# Minibinder design against curlin

The target is curlin from Parashewanella, possibly a single domain of the protein.

Target sequence: MRKLLPLSLITALFMTTPNAVKAEDTFSEAQDIAISLPLESLLFSANRENLISLLQSGSHNNAHLLQIGSQNKMELEQSGDNNFSELMQIGNGNEVELSQLGDNNHGSIIQVGQDNLIQIQQFGNSGFIINQVAENAVLSIEQY

Starting binder sequence: MSDKKPSAILIQIKLFNASKEEVEEQVKAIIKQAKEKDPNVVVKYKIEKDGDGYVAFIEIPVNPA

The predicted pose of the binder on its target:
Amino acid sequence: MRKLLPLSLITALFMTTPNAVKAEDTFSEAQDIAISLPLESLLFSANRENLISLLQSGSHNNAHLLQIGSQNKMELEQSGDNNFSELMQIGNGNEVELSQLGDNNHGSIIQVGQDNLIQIQQFGNSGFIINQVAENAVLSIEQY
Amino acid sequence: MSDKKPSAILIQIKLFNASKEEVEEQVKAIIKQAKEKDPNVVVKYKIEKDGDGYVAFIEIPVNPA
């Protein structure tokens, strides 16, 4: 009779199961334009201590966030108008920090592997697409 | 076309800006940063005019030979 320790551990993992973090909560406190509804943010986080921190203010900001694996972290701030980001992490221990400040910023990141870090600040009318397939890689970009 | 992406490890970056100088500065900063991590890395890049702006394509290999 084996006993995986399972029930209480499974319950704990269940408490950390994927939560679709709806951008609406952040968006709805932004401003009167926020009534134009923020919903284009789609969030999914697997039950493995993945973390998403999302702050949106302004209008027509949109984020699609997906984490597959464990111990991945996303920190996203969108402040201004018409900022778009699409972030995907596949693997373990990966981290993305993205700040879209200003208007009309577009960012797309696919981060695959282990213990990678991407840090990006966009200050308006800028765009990037990044495909990082690596281990222990660090990339930092500022776009003016 | 089928994705024949090998299991090779690399970073691919595409940057957009209206200013050529800004794109050039961003590429330069990325190369500097890559060489701080690995002084022997060979970063491939290309800058092209795209409409009223500029696009840079950058590839950084991350698999140590």

All structures and binding outcomes here came from a model's predictions, and none was measured experimentally.

## Ile11→Trp + Ile13→Lys + Phe16→Leu

The first candidate changed three residues in the binder's first strand. Their contacts were unknown, because the model could not place the starting design reliably. By the model, the candidate was less likely to bind, and it was dropped. It had no reliable placement either, so contacts offered no explanation.

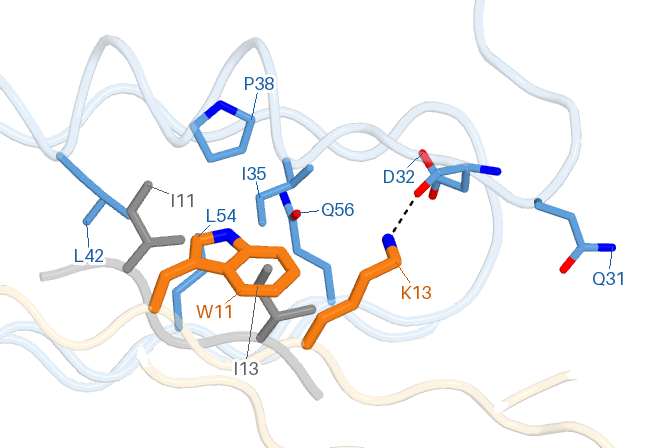
Ile11→Trp and Ile13→Lys near target Gln31, Asp32 and Ile35, with old side chains gray, new ones orange and target residues blue. Here and below, any dashes link polar atoms that lie close in one sampled model; the description keeps to bonds found in a majority of the models.

## Leu10→Ile + Ile13→Leu + Leu15→Tyr + Phe16→Pro

These changes covered the same unplaced strand and the loop before it. Predicted binding became less likely, and the starting design remained the current lead. The position on the target was still uncertain. Proline lacks a backbone NH and may have disturbed the strand, but it was not tested alone.

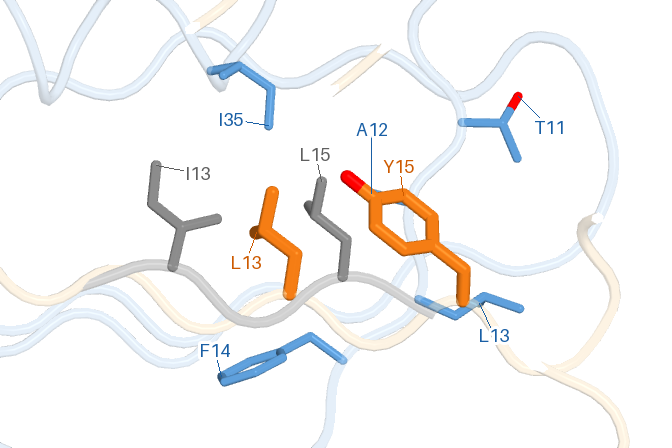
Ile13→Leu and Leu15→Tyr near target Leu13, Phe14 and Ile35.

## Lys14→Gln

Binder Lys14, also in the first strand, had no established partner. With glutamine there, the model judged binding more likely, and this candidate became the current lead.

The binder now had a defined site. Gln14 formed a backbone-to-backbone hydrogen bond with target Ile129 and lay against that residue, as in the pairing of two β-strands. Lysine has the same backbone, so the gain probably came from the side chain, with a neutral one sitting more comfortably beside hydrophobic Ile129.

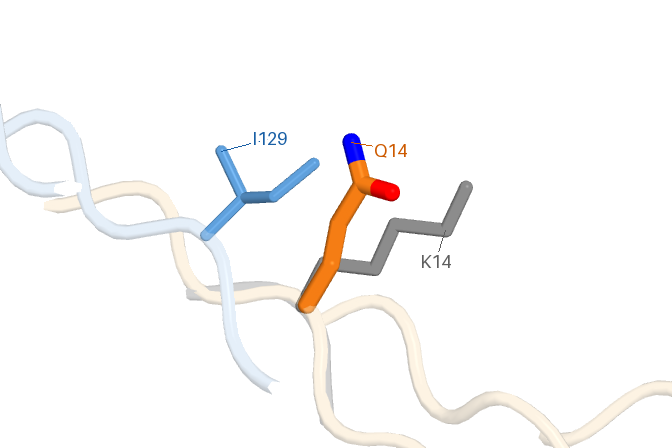
Lys14→Gln beside target Ile129.

## Phe16→Trp + Gln26→Glu

Binder Phe16 rested on target Gly127 and paired with its backbone. Gln26, in the binder's helix, touched target Gln143 and hydrogen-bonded to it. The double change was far more likely to bind, by the model, and both substitutions were carried forward.

Trp16 kept both contacts with Gly127, while Glu26 touched Gln143 without the hydrogen bond. Binder Lys37 left target Val138 and bonded to the backbone of Asn136. Glycine leaves room that a broad indole ring might cover well, although neither change could be credited separately.

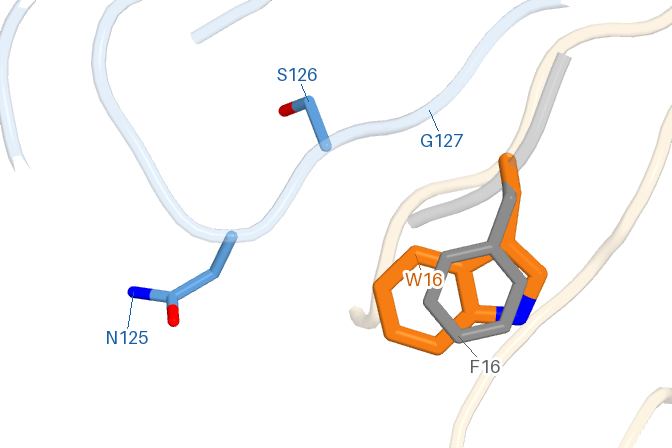
Phe16→Trp beside target Asn125, Ser126 and Gly127.

## Met1→Phe

Met1, at the binder's N-terminus, made no lasting contact with the target. Replacing it left the design far less likely to bind in the model, so methionine stayed. The binder could no longer be placed with confidence, a result the contacts did not explain.

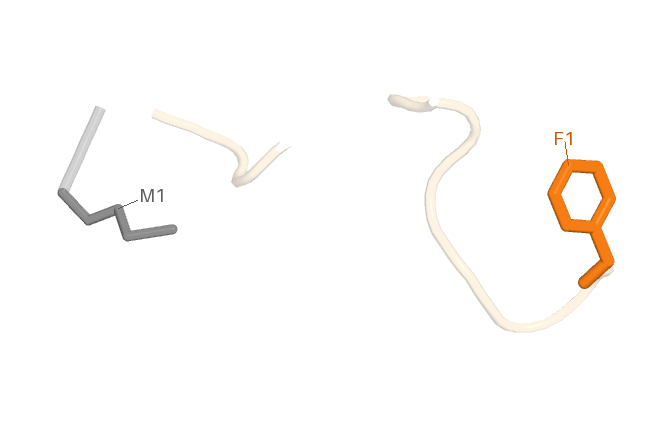
Met1→Phe, with no target residue close enough to draw.

## Gln14→Lys + Gln33→Lys

Binder Gln14 paired with target Ile129, and helix residue Gln33 lay against target Ser140 and bonded to its backbone. The model rated this candidate far less likely to bind than the current lead, and it was set aside.

No dependable binding position remained. This agreed with the earlier preference for glutamine over lysine at 14, though disturbing the bond to Ser140 may also have contributed.

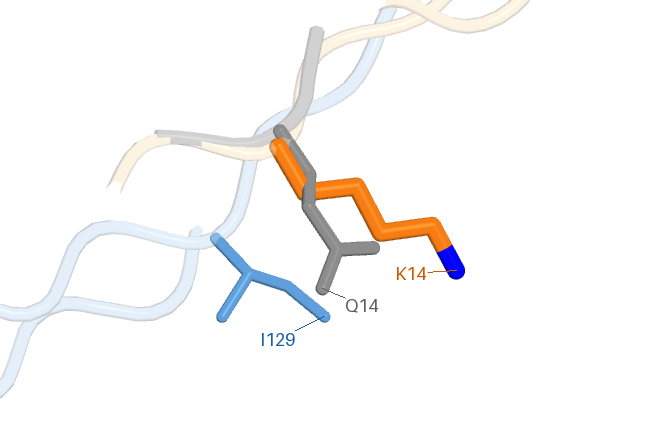
Gln14→Lys beside target Ile129.

## Leu10→Phe + Gln12→Phe + Trp16→Phe + Asn17→Ala

Binder Leu10, Gln12 and Trp16 paired with the backbones of target Val133, Asn131 and Gly127, respectively. Asn17 bonded to target Ser126 and the backbone of Tyr144. Binding became far less likely, by the model, and none of the changes was kept.

The predicted arrangement became unreliable. Alanine cannot make side-chain hydrogen bonds, which made position 17 a plausible cause, but the three phenylalanines could have shared the blame.

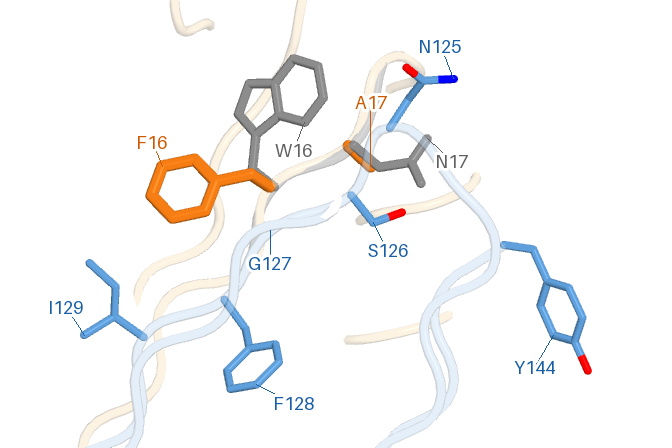
Trp16→Phe and Asn17→Ala near target Ser126, Gly127 and Tyr144.

## Leu15→Phe

Leu15 reached from the binder's first strand to target Ile141. This one substitution made predicted binding far less likely and was rejected. The model lost track of where the binder sat. Since both side chains are hydrophobic, shape was the likely problem: a rigid ring may not fit where leucine met Ile141.

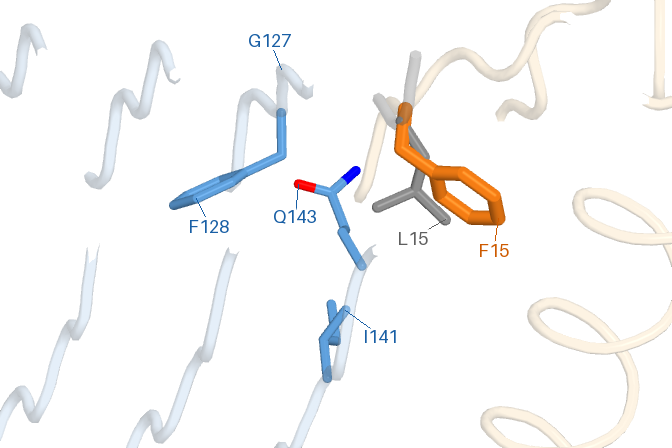
Leu15→Phe near target Phe128, Ile141 and Gln143.

## Asn17→Asp

At the end of the binder strand, Asn17 hydrogen-bonded to target Ser126 and the backbone of Tyr144. The aspartate version was far less likely to bind, according to the model, and the current lead stood.

Asp17 only grazed those residues. Binder Glu22 lost its bond to Tyr144 and Lys37 its bond to Asn136, although Ile9 gained contact with target Val133. Aspartate resembles asparagine in size, but its side chain cannot donate a hydrogen bond. Its negative charge may also have been unwelcome near the carboxylate that ends the target chain at Tyr144.

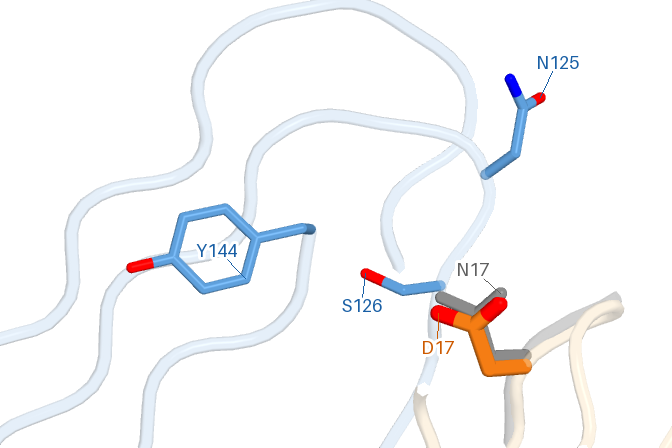
Asn17→Asp near target Asn125, Ser126 and Tyr144.

## Ile9→Val + Leu15→Phe + Glu26→Ala + Gln33→Asn

Binder Ile9 touched target Ala134, Leu15 touched Ile141, Glu26 touched Gln143, and Gln33 bonded to Ser140. The model found the combination far less likely to bind, and it was discarded. Its placement was uncertain. Leu15→Phe had done the same alone, so little could be learned about the three shortened side chains.

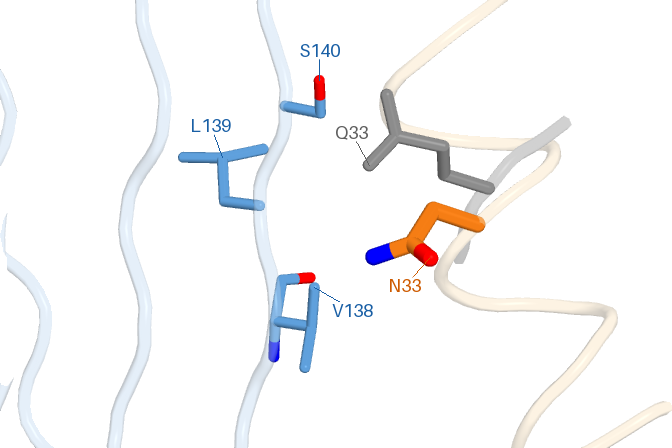
Gln33→Asn near target Val138, Leu139 and Ser140.

## Lys5→Phe + Ala8→Gly + Leu10→Gly + Glu22→Lys

In the binder's opening loop, Lys5 had no steady partner, Ala8 brushed target Val133, and Leu10 paired with that residue's backbone. Helix residue Glu22 lay against target Tyr144 and bonded to its backbone. This candidate was more likely to bind, by the model, and took over as the current lead.

Phe5 also lacked a steady partner, and Gly8 still brushed Val133. Gly10 preserved the backbone bond, which evidently needed no side chain. Lys22 bonded to the backbone of Tyr144 without packing against it, while Asn17 lost its bond there. A positive charge may suit the target's C-terminus, but that change was not isolated.

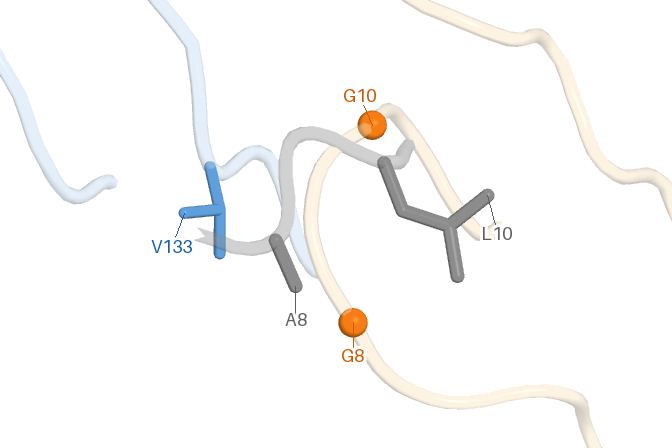
Leu10→Gly and Ala8→Gly beside target Val133.

## Met1→Phe in the Lys22 design

Binder Met1 still had no steady contact when this change was repeated. The modelled likelihood of binding was about the same, and the current lead was retained. Phe1 found no partner either. The contrast with the earlier attempt suggested that the previous lead's predicted placement had been easy to upset.

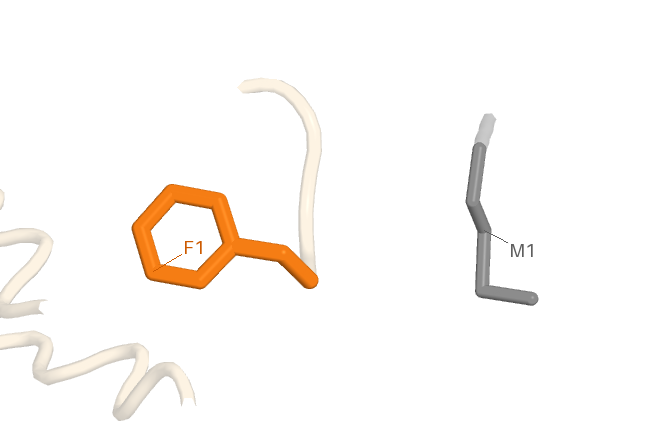
Met1→Phe in the Lys22 design, with no target residue near enough to show.

## Glu25→Lys + Ile30→Val + Glu59→Asp

Ile30, in the binder's helix, rested against target Ile141. Glu25 in that helix and Glu59 in the third strand made no steady target contacts. The model considered the result more likely to bind, and all three changes entered the current lead.

Val30 maintained contact with Ile141, while Lys25 and Asp59 stayed out of the interface. Binder Ile13 now reached Ile141 too, and Asn17 gained a bond to the backbone of target Asn125. The smaller valine may have let the strand settle closer, though the other changes could have acted indirectly.

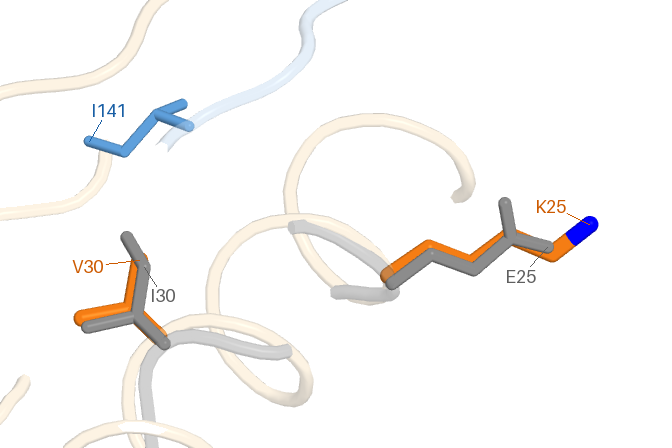
Ile30→Val and Glu25→Lys, shown with target Ile141.

## Gln12→Asn + Val30→Gly

Binder Gln12 paired with the backbone of target Asn131, and Val30 touched Ile141. Shortening both left a design far less likely to bind, by the model, and it went no further.

Asn12 kept the backbone bond, but Gly30 had no steady target contact. Position 30 was the likelier cause, since glycine removes hydrophobic packing and tends to destabilize helices.

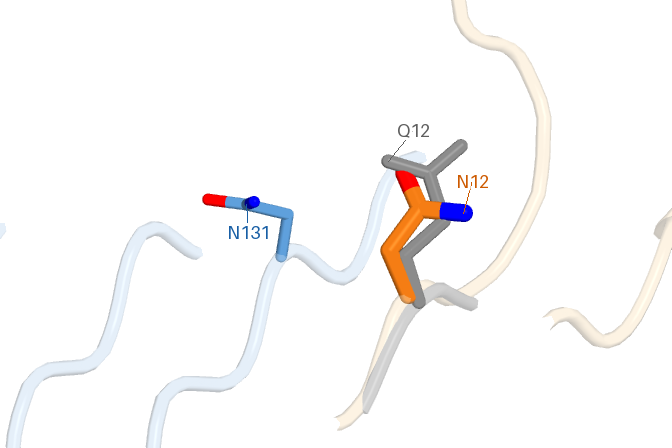
Gln12→Asn beside target Asn131.

## Gln14→Tyr + Asn17→Asp + Glu26→Thr

In the current lead, binder Gln14 paired with target Ile129, Asn17 bonded to Asn125 and Ser126, and Glu26 both touched and hydrogen-bonded to Gln143. The predicted chance of binding was far lower after these changes, which were not adopted.

Tyr14 retained both contacts with Ile129. Asp17 lost the hydrogen bonds, Thr26 merely skimmed target Ile141 and Glu142, and binder Leu15 came away from Ile141. Aspartate at 17 had already been costly alone, and threonine was probably too short to reach Gln143.

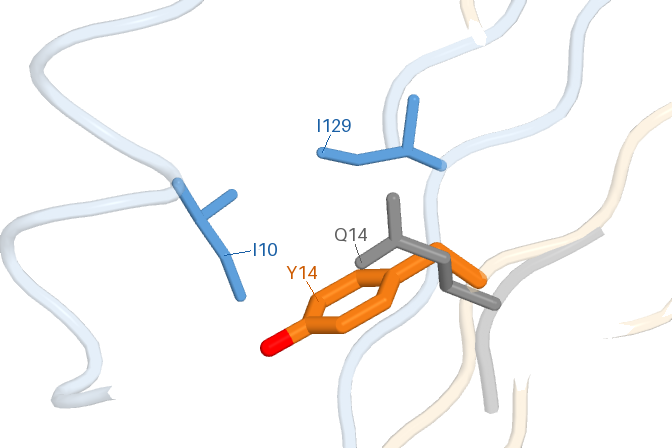
Gln14→Tyr near target Ile10 and Ile129.

## Ile11→Pro + Gln12→Gly + Gln14→Tyr + Trp16→Phe

Binder Ile11 lay against target Gln132, while Gln12, Gln14 and Trp16 paired with Asn131, Ile129 and Gly127. By the model, this candidate was far less likely to bind, so the current lead stayed.

Positions 12, 14 and 16 kept their backbone bonds, and binder Phe5 gained contact with Ile129. However, Pro11 only grazed target Asn131 and Val133. Gly10 lost its bond to Val133, Ile13 its contact with Ile141, and Asn17 its bond to Asn125. Adjacent proline and glycine probably weakened the strand, though no change was tested separately.

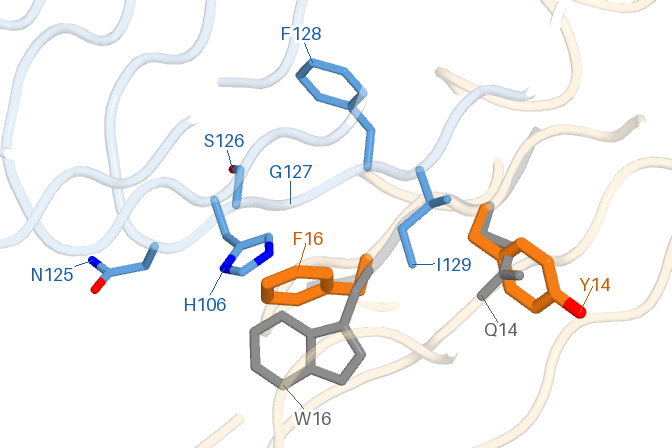
Trp16→Phe and Gln14→Tyr near target Gly127, Phe128 and Ile129.

## The final design

The best design overall came from the Glu25→Lys + Ile30→Val + Glu59→Asp candidate and included the earlier changes at 5, 8, 10, 14, 16, 22 and 26. By the model, it was far more likely to bind than the starting design, and its interface was confidently predicted.

Final binder sequence: MSDKFPSGIGIQIQLWNASKEKVEKEVKAVIKQAKEKDPNVVVKYKIEKDGDGYVAFIDIPVNPA

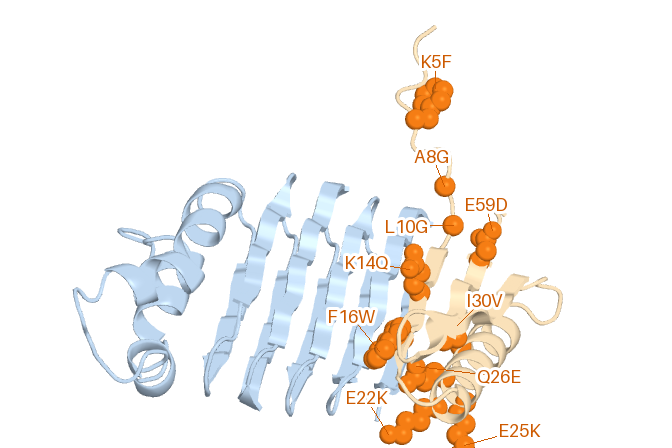
The final complex, with the target pale blue, the binder pale orange and side chains that differ from the start as orange spheres.

## What the predictions favor

The predictions favor a binder strand paired with the target's Gly127–Val133 stretch through the backbones of binder positions 10, 12, 14 and 16. Glutamine suited 14, tryptophan at 16 accompanied a large gain, and glycine sufficed at 10. Between these, binder Ile11 covers target Gln132, Ile13 meets Ile130, Leu139 and Ile141, and Leu15 and Val30 also pack against Ile141. That hydrophobic patch appears to prefer medium-sized aliphatic side chains.

Polar residues secure the edges. Binder position 17 favors a neutral amide for bonding to target Asn125 and Ser126. Long polar side chains fit the helix, where Lys22, Glu26 and Gln33 reach target Tyr144, Gln143 and Ser140.

Single changes argue against lysine at 14, phenylalanine at 15 and aspartate at 17. Combined changes give weaker grounds for avoiding proline or glycine within the pairing strand, glycine at 30, and shorter side chains at 26 and 33.